Mutating a minibinder against a Ycf48/Hcf136-like protein

The target is the photosynthesis system II assembly factor Ycf48/Hcf136-like domain-containing protein from Hydrocarboniphaga effusa.

Target sequence: MSVIERGVRAACITLGIAGLMSAAYANTPAATPPTGAAPVANTPAPASSSNNPVVLQGTAHQALFSVAFDGDRGVAVGAMGELLESSDGGKSWKATAKGITPLSLLGVGLQGAHRIAVGQQGLILRSEGDAAWSKVESGSEQRLLAVSVNQAGLAASVGSFGAILVSENGGASWQPVVVDWTRYLEEPVDPHLYDVAVSDGGVITIAGEYGLILRSADHGKTWVSVHRGEASIFDIAMRPDGVGYAVGQNGLVMTSSDGGNTWRDLPTGSEAVLLGVWSAPDGRVIVAGMRETLESRDAGATWKRRTDGDFGTAWYSSIAAPASGGVVLVGHTGRIIRIDS

Starting minibinder sequence: MATADEFIEAAEELAFLVFGSRNEFFEAREVFEEYPDDLELAAEIFIEALKKNKEKLKKDKEALEILRELGDYYESDEKIKKLIEELVEEIGE

Modelled complex:
Amino acid sequence: MSVIERGVRAACITLGIAGLMSAAYANTPAATPPTGAAPVANTPAPASSSNNPVVLQGTAHQALFSVAFDGDRGVAVGAMGELLESSDGGKSWKATAKGITPLSLLGVGLQGAHRIAVGQQGLILRSEGDAAWSKVESGSEQRLLAVSVNQAGLAASVGSFGAILVSENGGASWQPVVVDWTRYLEEPVDPHLYDVAVSDGGVITIAGEYGLILRSADHGKTWVSVHRGEASIFDIAMRPDGVGYAVGQNGLVMTSSDGGNTWRDLPTGSEAVLLGVWSAPDGRVIVAGMRETLESRDAGATWKRRTDGDFGTAWYSSIAAPASGGVVLVGHTGRIIRIDS
Amino acid sequence: MATADEFIEAAEELAFLVFGSRNEFFEAREVFEEYPDDLELAAEIFIEALKKNKEKLKKDKEALEILRELGDYYESDEKIKKLIEELVEEIGE
Repeated sequence: MSVIERGVRAACITLGIAGLMSAAYANTPAATPPTGAAPVANTPAPASSSNNPVVLQGTAHQALFSVAFDGDRGVAVGAMGELLESSDGGKSWKATAKGITPLSLLGVGLQGAHRIAVGQQGLILRSEGDAAWSKVESGSEQRLLAVSVNQAGLAASVGSFGAILVSENGGASWQPVVVDWTRYLEEPVDPHLYDVAVSDGGVITIAGEYGLILRSADHGKTWVSVHRGEASIFDIAMRPDGVGYAVGQNGLVMTSSDGGNTWRDLPTGSEAVLLGVWSAPDGRVIVAGMRETLESRDAGATWKRRTDGDFGTAWYSSIAAPASGGVVLVGHTGRIIRIDS
Repeated sequence: MATADEFIEAAEELAFLVFGSRNEFFEAREVFEEYPDDLELAAEIFIEALKKNKEKLKKDKEALEILRELGDYYESDEKIKKLIEELVEEIGE
């Protein structure tokens, strides 16, 4: 197996169907190594439209997968090493890690001075304080799909095939966490883990395939299963007051009022794929996904489908809100929108 | 000139329909990101991977519709058109 085939294998072998694709690659040149060429620049939204919530529009090659805020400082990450920062509560964004990696970034977590982004091939980027983003060794080659960090610097990242990494120093170094998945699943598989939340009290909550939600209070040494179901969970949002929401496959929406210890379904009337969720203490909840965005003003008791603008046709992957107000959604065409209440 | 954007969107949607997982969504996108200047090669890789999972495709009516629409969109690209037509024939529609 040549070095070229190994590079191609990294992109293709992780597909559930990769065996046939590897054979197709046997006589095909491997992908050109990352060139360091910058992605096409994002286009700012037209300033003249007061009713247009679009802040930034990119292309499908500049898809954005995750957004987070700490106060009014925001980071959005996506395809081909895209990393955008805002210092004005999401009203404007600029690229700040140009050329650091061609690999896609799939998750971002911010708390205090700790800023961590994760992605393909075990990639971790870290920025502490006002430092420039830099690569950190993860010890994993798995796709990392999400990351969370608390104020004290306890961080966790999760990804494909049951990958779990924990850091106790703000993401400066990482240790793998190995779980015996046969304790939690009937199938002999390592489930994909799609999201993670680390509370200020140091509780790590992870969610993924098979409706799994596991919690650890000892930094990943032991885990308690608090939920299992048929639909995969793609996103969880936990508030410090103990209220949480989870969304996923087949229109799944769930809520917790006890810090993630127990979960109950919230019927929405939708069967769409839901990819992101955000909630506020006043009872506002927004969920978004593939051509579907739903909003509640009563903590999920009732829901209204958003059909204004592009909500009926766009894919929104992640939702976060700055402290100064507004709610930011990021999407698969490199689109950033900012909506008010 | 046909761009990759429509194929990338279709491939990502098909990954959800075939596998029902966000991991495969990212895997599908990564095929097209690895070959940003060679859509025909990326399409061949992805379509051949779908053929391995054709029994799942047969069970999903929306997947077949997406493939037909994709073939219509790329009808001026004979290689991509042929790849899609072969897959549609293999899944029985």

All structures here are computed rather than measured, as is every verdict on whether a mutation strengthens, weakens or maintains binding.

The first variant, E27L, comes out level with the starting design in predicted affinity. In the binder's second helix, E27 hydrogen-bonds to the backbone of target G16, whereas leucine rests against target I13 and R143. The binder shifts, and its A49 loses target I17. New packing may roughly offset the losses. The starting design remains the parent, the best design so far, from which each variant is made.

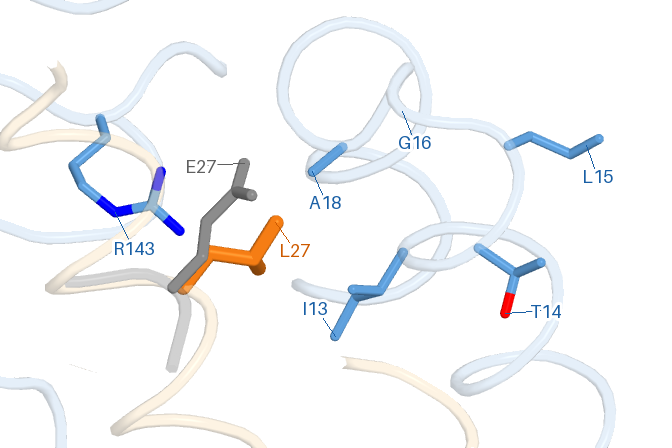
E27L near target I13, G16 and R143, with the old side chain in gray, the new one in orange and target residues in blue. These views use one predicted model apiece and draw its polar contacts as dashes; the text goes by what most predictions agree on, which may be fewer bonds.

Where I8V, E12R and L50F are made together, the binder's predicted affinity slips. In the parent, binder E12 lies against target W315, while binder I8 and L50 only graze target H61 and I17, respectively. The variant cannot be placed reliably, so its contacts are unknown. Charge reversal at the most engaged of these positions is a reasonable suspect, but it is not tested alone.

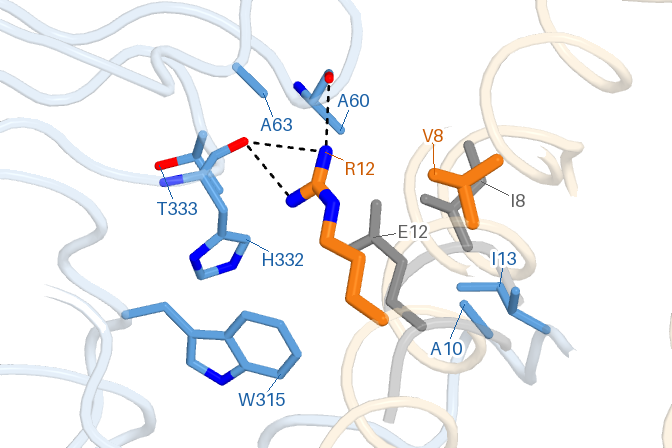
E12R and I8V, with target A60, W315 and H332.

Per the model, F26R probably lowers affinity for the target a great deal. The ring of binder F26 sits among target F65, L106, R143 and L145, a largely hydrophobic patch. With arginine, no dependable bound structure emerges. A likely reason is that a charged group is costly to bury here, especially beside the positive target R143.

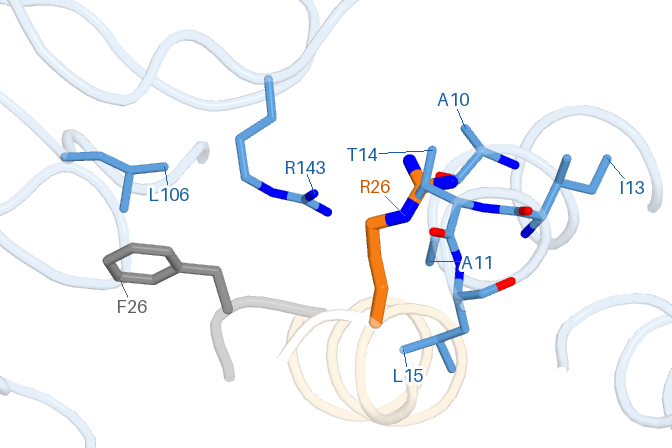
F26R laid onto the parent's pose, with target L15, L106 and R143.

Combining E13R, F16H and I45E leaves the binder's modelled hold on the target about as it was in the parent. Binder E13 forms a salt bridge with target R291 and touches target M290 and W315. Arginine keeps the tryptophan contact but brings like charges together. Binder H16 meets target F234, V273 and M290, as the phenylalanine does. Binder position 45 gives up target M21 and Y25 for a faint contact with target L20, the pose moves, and binder A49 leaves target I17. These contacts do not explain why losing the salt bridge appears to cost so little.

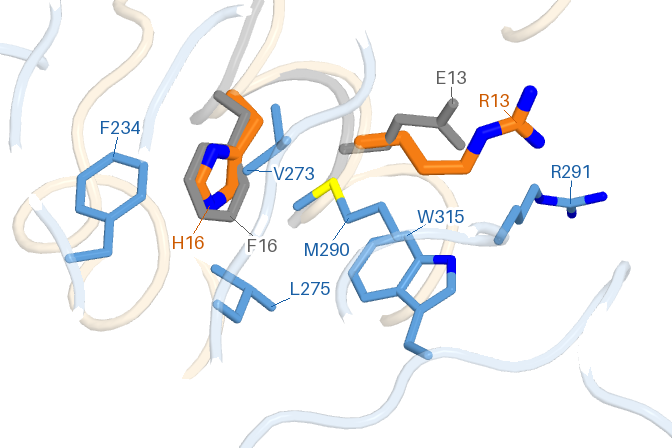
F16H and E13R, with target F234, V273, M290, R291 and W315.

The variant carrying D5Q, E13Q and F25L shows a loss of predicted affinity. Binder Q5 keeps the aspartate's contact with target A60. Binder Q13 retains target W315 but loses M290 and the bridge to R291. Binder F25 spans target F65 and W315, whereas leucine reaches only the tryptophan. Since the previous variant tolerates similar losses at position 13, the missing ring at 25 may matter more, although the mutations are not separated.

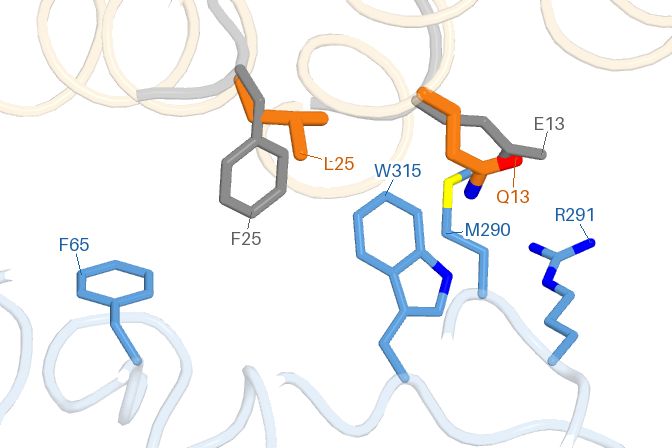
E13Q and F25L, with target F65, M290, R291 and W315.

Where G20V, F26L and Y35F are introduced, computed affinity falls steeply. In the parent, binder G20 lies in a loop skimming target S232 and Q249, binder F26 occupies the hydrophobic patch, and binder Y35 contacts target A30 and A31. The variant has no trustworthy placement. Leucine may fill the patch less well than a ring, which would agree with F26R, but valine could also strain a turn suited to glycine.

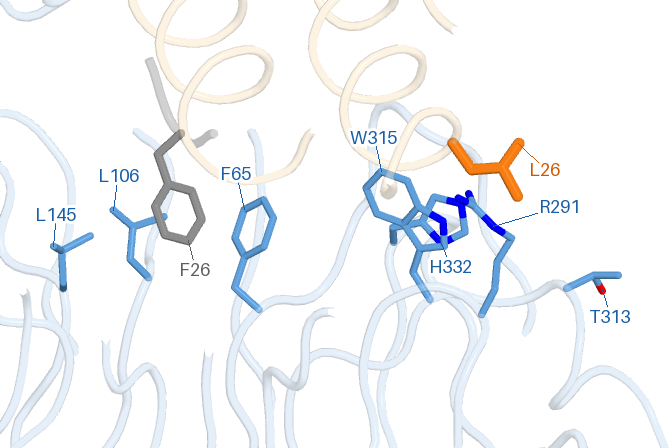
F26L laid onto the parent's pose, with target F65, L106 and L145.

According to the model, K52F probably has little effect on affinity. In the binder's third helix, K52 leans on target L20, while phenylalanine finds target A10 and A11 instead. Binder A49 again loses target I17. One modest hydrophobic contact seems to substitute for another.

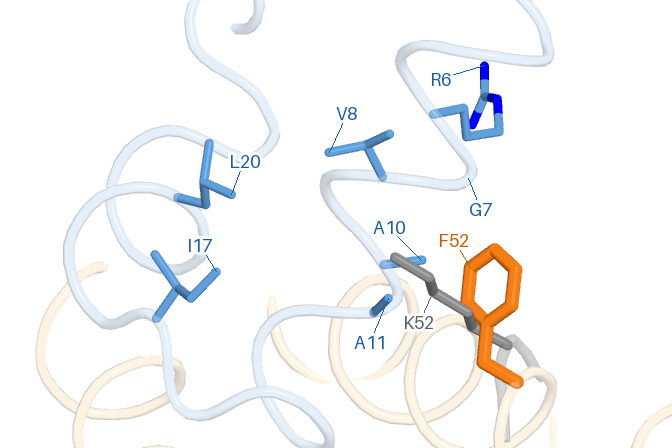
K52F, with target A10, A11, I17 and L20.

S21T leaves the predicted grip on the target much the same as the parent's. Binder S21 hydrogen-bonds to target Y194, whereas threonine only brushes target Y194 and E209. As the binder resettles, its R29 meets target A79 and its E33 hydrogen-bonds to target Q120, which may compensate for the lost bond.

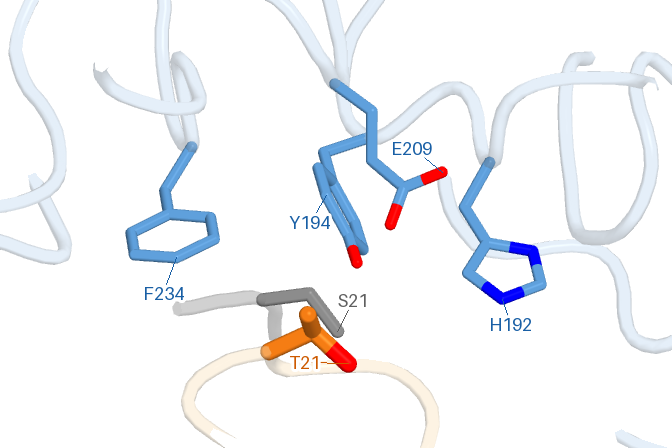
S21T, with target H192, Y194, E209 and F234.

Variant I45K is on a par with the parent in predicted affinity. The isoleucine's contacts with target M21 and Y25 disappear, and lysine finds no lasting partner. In the shifted pose, binder E33 gains a hydrogen bond to target Q120 and binder F25 loses target W315. Taken with the variant containing I45E, this suggests that hydrophobic packing at binder position 45 is dispensable.

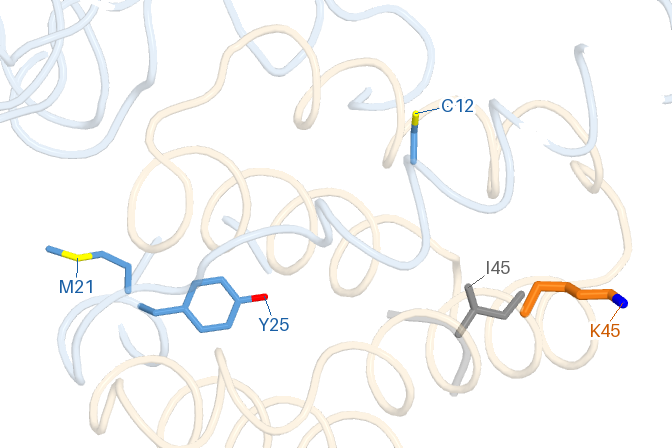
I45K, with target C12, M21 and Y25.

Where E12L, N23D and E27F are combined, expected affinity drops sharply. Binder N23 hydrogen-bonds to target R143 and S160, lies against target H192, and makes a backbone hydrogen bond with target Y194. Aspartate lacks the amide's donor group and adds a charge, so it could upset this network. However, the parent's contacts from E12 to target W315 and from E27 to target G16 are also at stake, and there is no reliable structure of the variant to help assign blame.

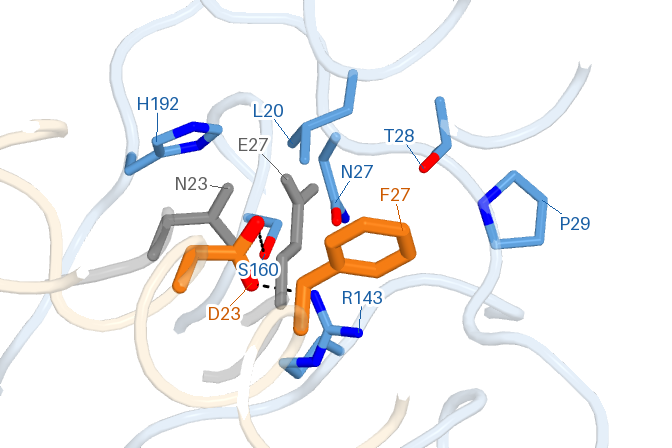
N23D and E27F, with target R143, S160 and H192.

Per the model, E13F probably weakens binding severely. It removes the glutamate that sits between target M290, R291 and W315, and the binder's position becomes uncertain. The lost salt bridge is unlikely to be the whole explanation, because the variant containing E13R holds level. More plausibly, a rigid, bulky ring fits poorly where a flexible polar chain can adapt.

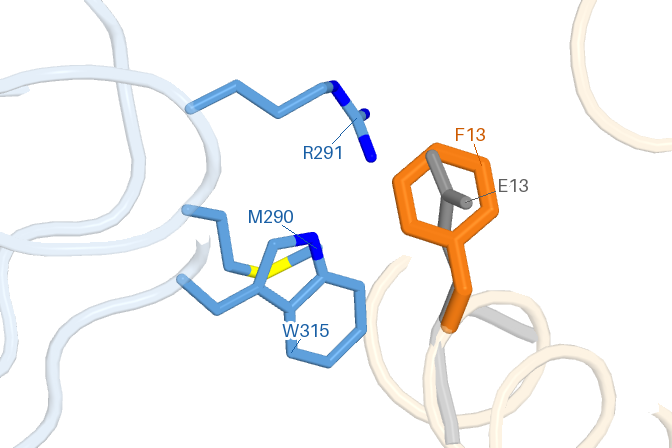
E13F laid onto the parent's pose, with target M290, R291 and W315.

E24N leaves the computed hold on the target essentially unchanged. Binder E24 makes only glancing contact with target L15, G16 and H192. Asparagine settles against target L15, as does binder F19. The position seems peripheral, and the starting design is still the parent.

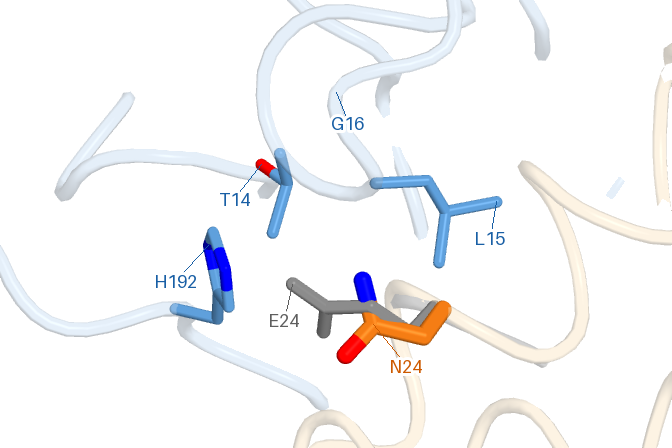
E24N, with target T14, L15, G16 and H192.

Variant F16L brings a gain in predicted affinity. Leucine in the binder's first helix contacts the same target residues as phenylalanine: F234, V273 and M290. Nearby, binder L17 now reaches target M290, and binder F19 reaches target L15. A smaller side chain that stays fully hydrophobic, unlike the earlier histidine, may let the helix seat more snugly. F16L is carried forward in the new parent.

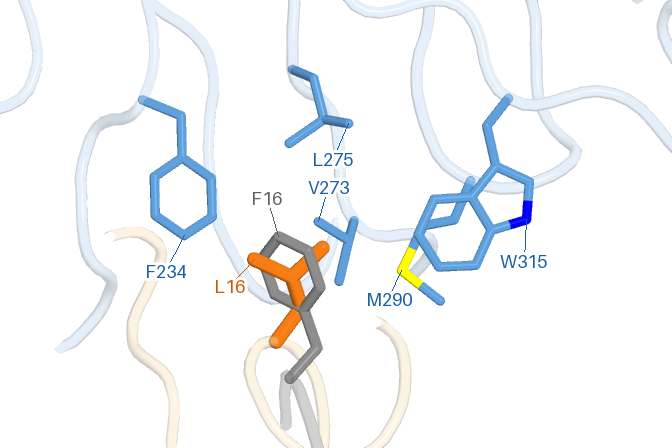
F16L, with target F234, V273, L275 and M290.

Where I45V, F46K and K56L are added to this parent, predicted affinity climbs. All lie in the binder's third helix. Position 45 trades target Y25 for A11, position 46 loses a marginal contact with target I17, and position 56 has no stable target partner before or after. The binder shifts, and its E12 gains a hydrogen bond to target H332, while binder F19, R22 and R29 lose target L15, L275 and F65, respectively. The local contacts do not explain the gain, which may be indirect and cannot be credited to any one mutation. All three are kept.

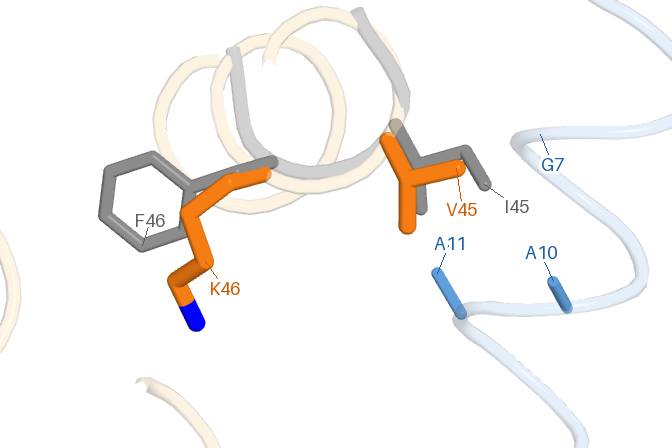
I45V and F46K, with the old binder laid onto the new pose, near target G7, A10 and A11.

The best design overall carries F16L, I45V, F46K and K56L. It is predicted to bind far better than the starting design, and its interface is modelled with confidence.

Final sequence: MATADEFIEAAEELALLVFGSRNEFFEAREVFEEYPDDLELAAEVKIEALKKNKELLKKDKEALEILRELGDYYESDEKIKKLIEELVEEIGE

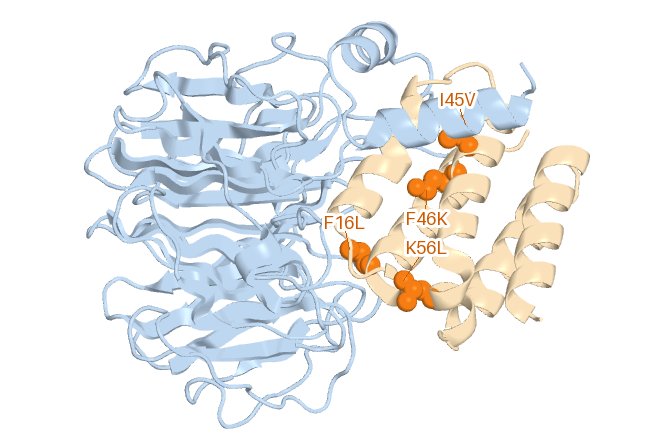
The whole final complex, with the target in pale blue, the binder in pale orange and side chains that differ from the start as orange spheres.

The predictions favor an interface carried by the binder's first two helices and the loop between them. At binder position 16, they prefer leucine to phenylalanine against target F234, V273, L275 and M290. They favor phenylalanine at 26 for the patch around target F65, L106 and L145, and probably also at 25, beside target F65 and W315. Binder position 13 appears to suit a long, flexible polar side chain, with glutamate pairing with target R291.

Polar contacts surround these sites: binder E12 with target H332, binder S21 and R22 with target Y194, binder N23 with target R143, S160 and H192, and binder E30 with target Q120 and R143. Of these, binder S21 tolerates threonine, while R22 and E30 are untested. Binder positions 24, 27, 45 and 52 accept changes in chemistry with little predicted effect. The clearest things to avoid are arginine at 26 and phenylalanine at 13. The predictions also favor keeping binder E12, G20 and N23, though that evidence comes only from combined mutations.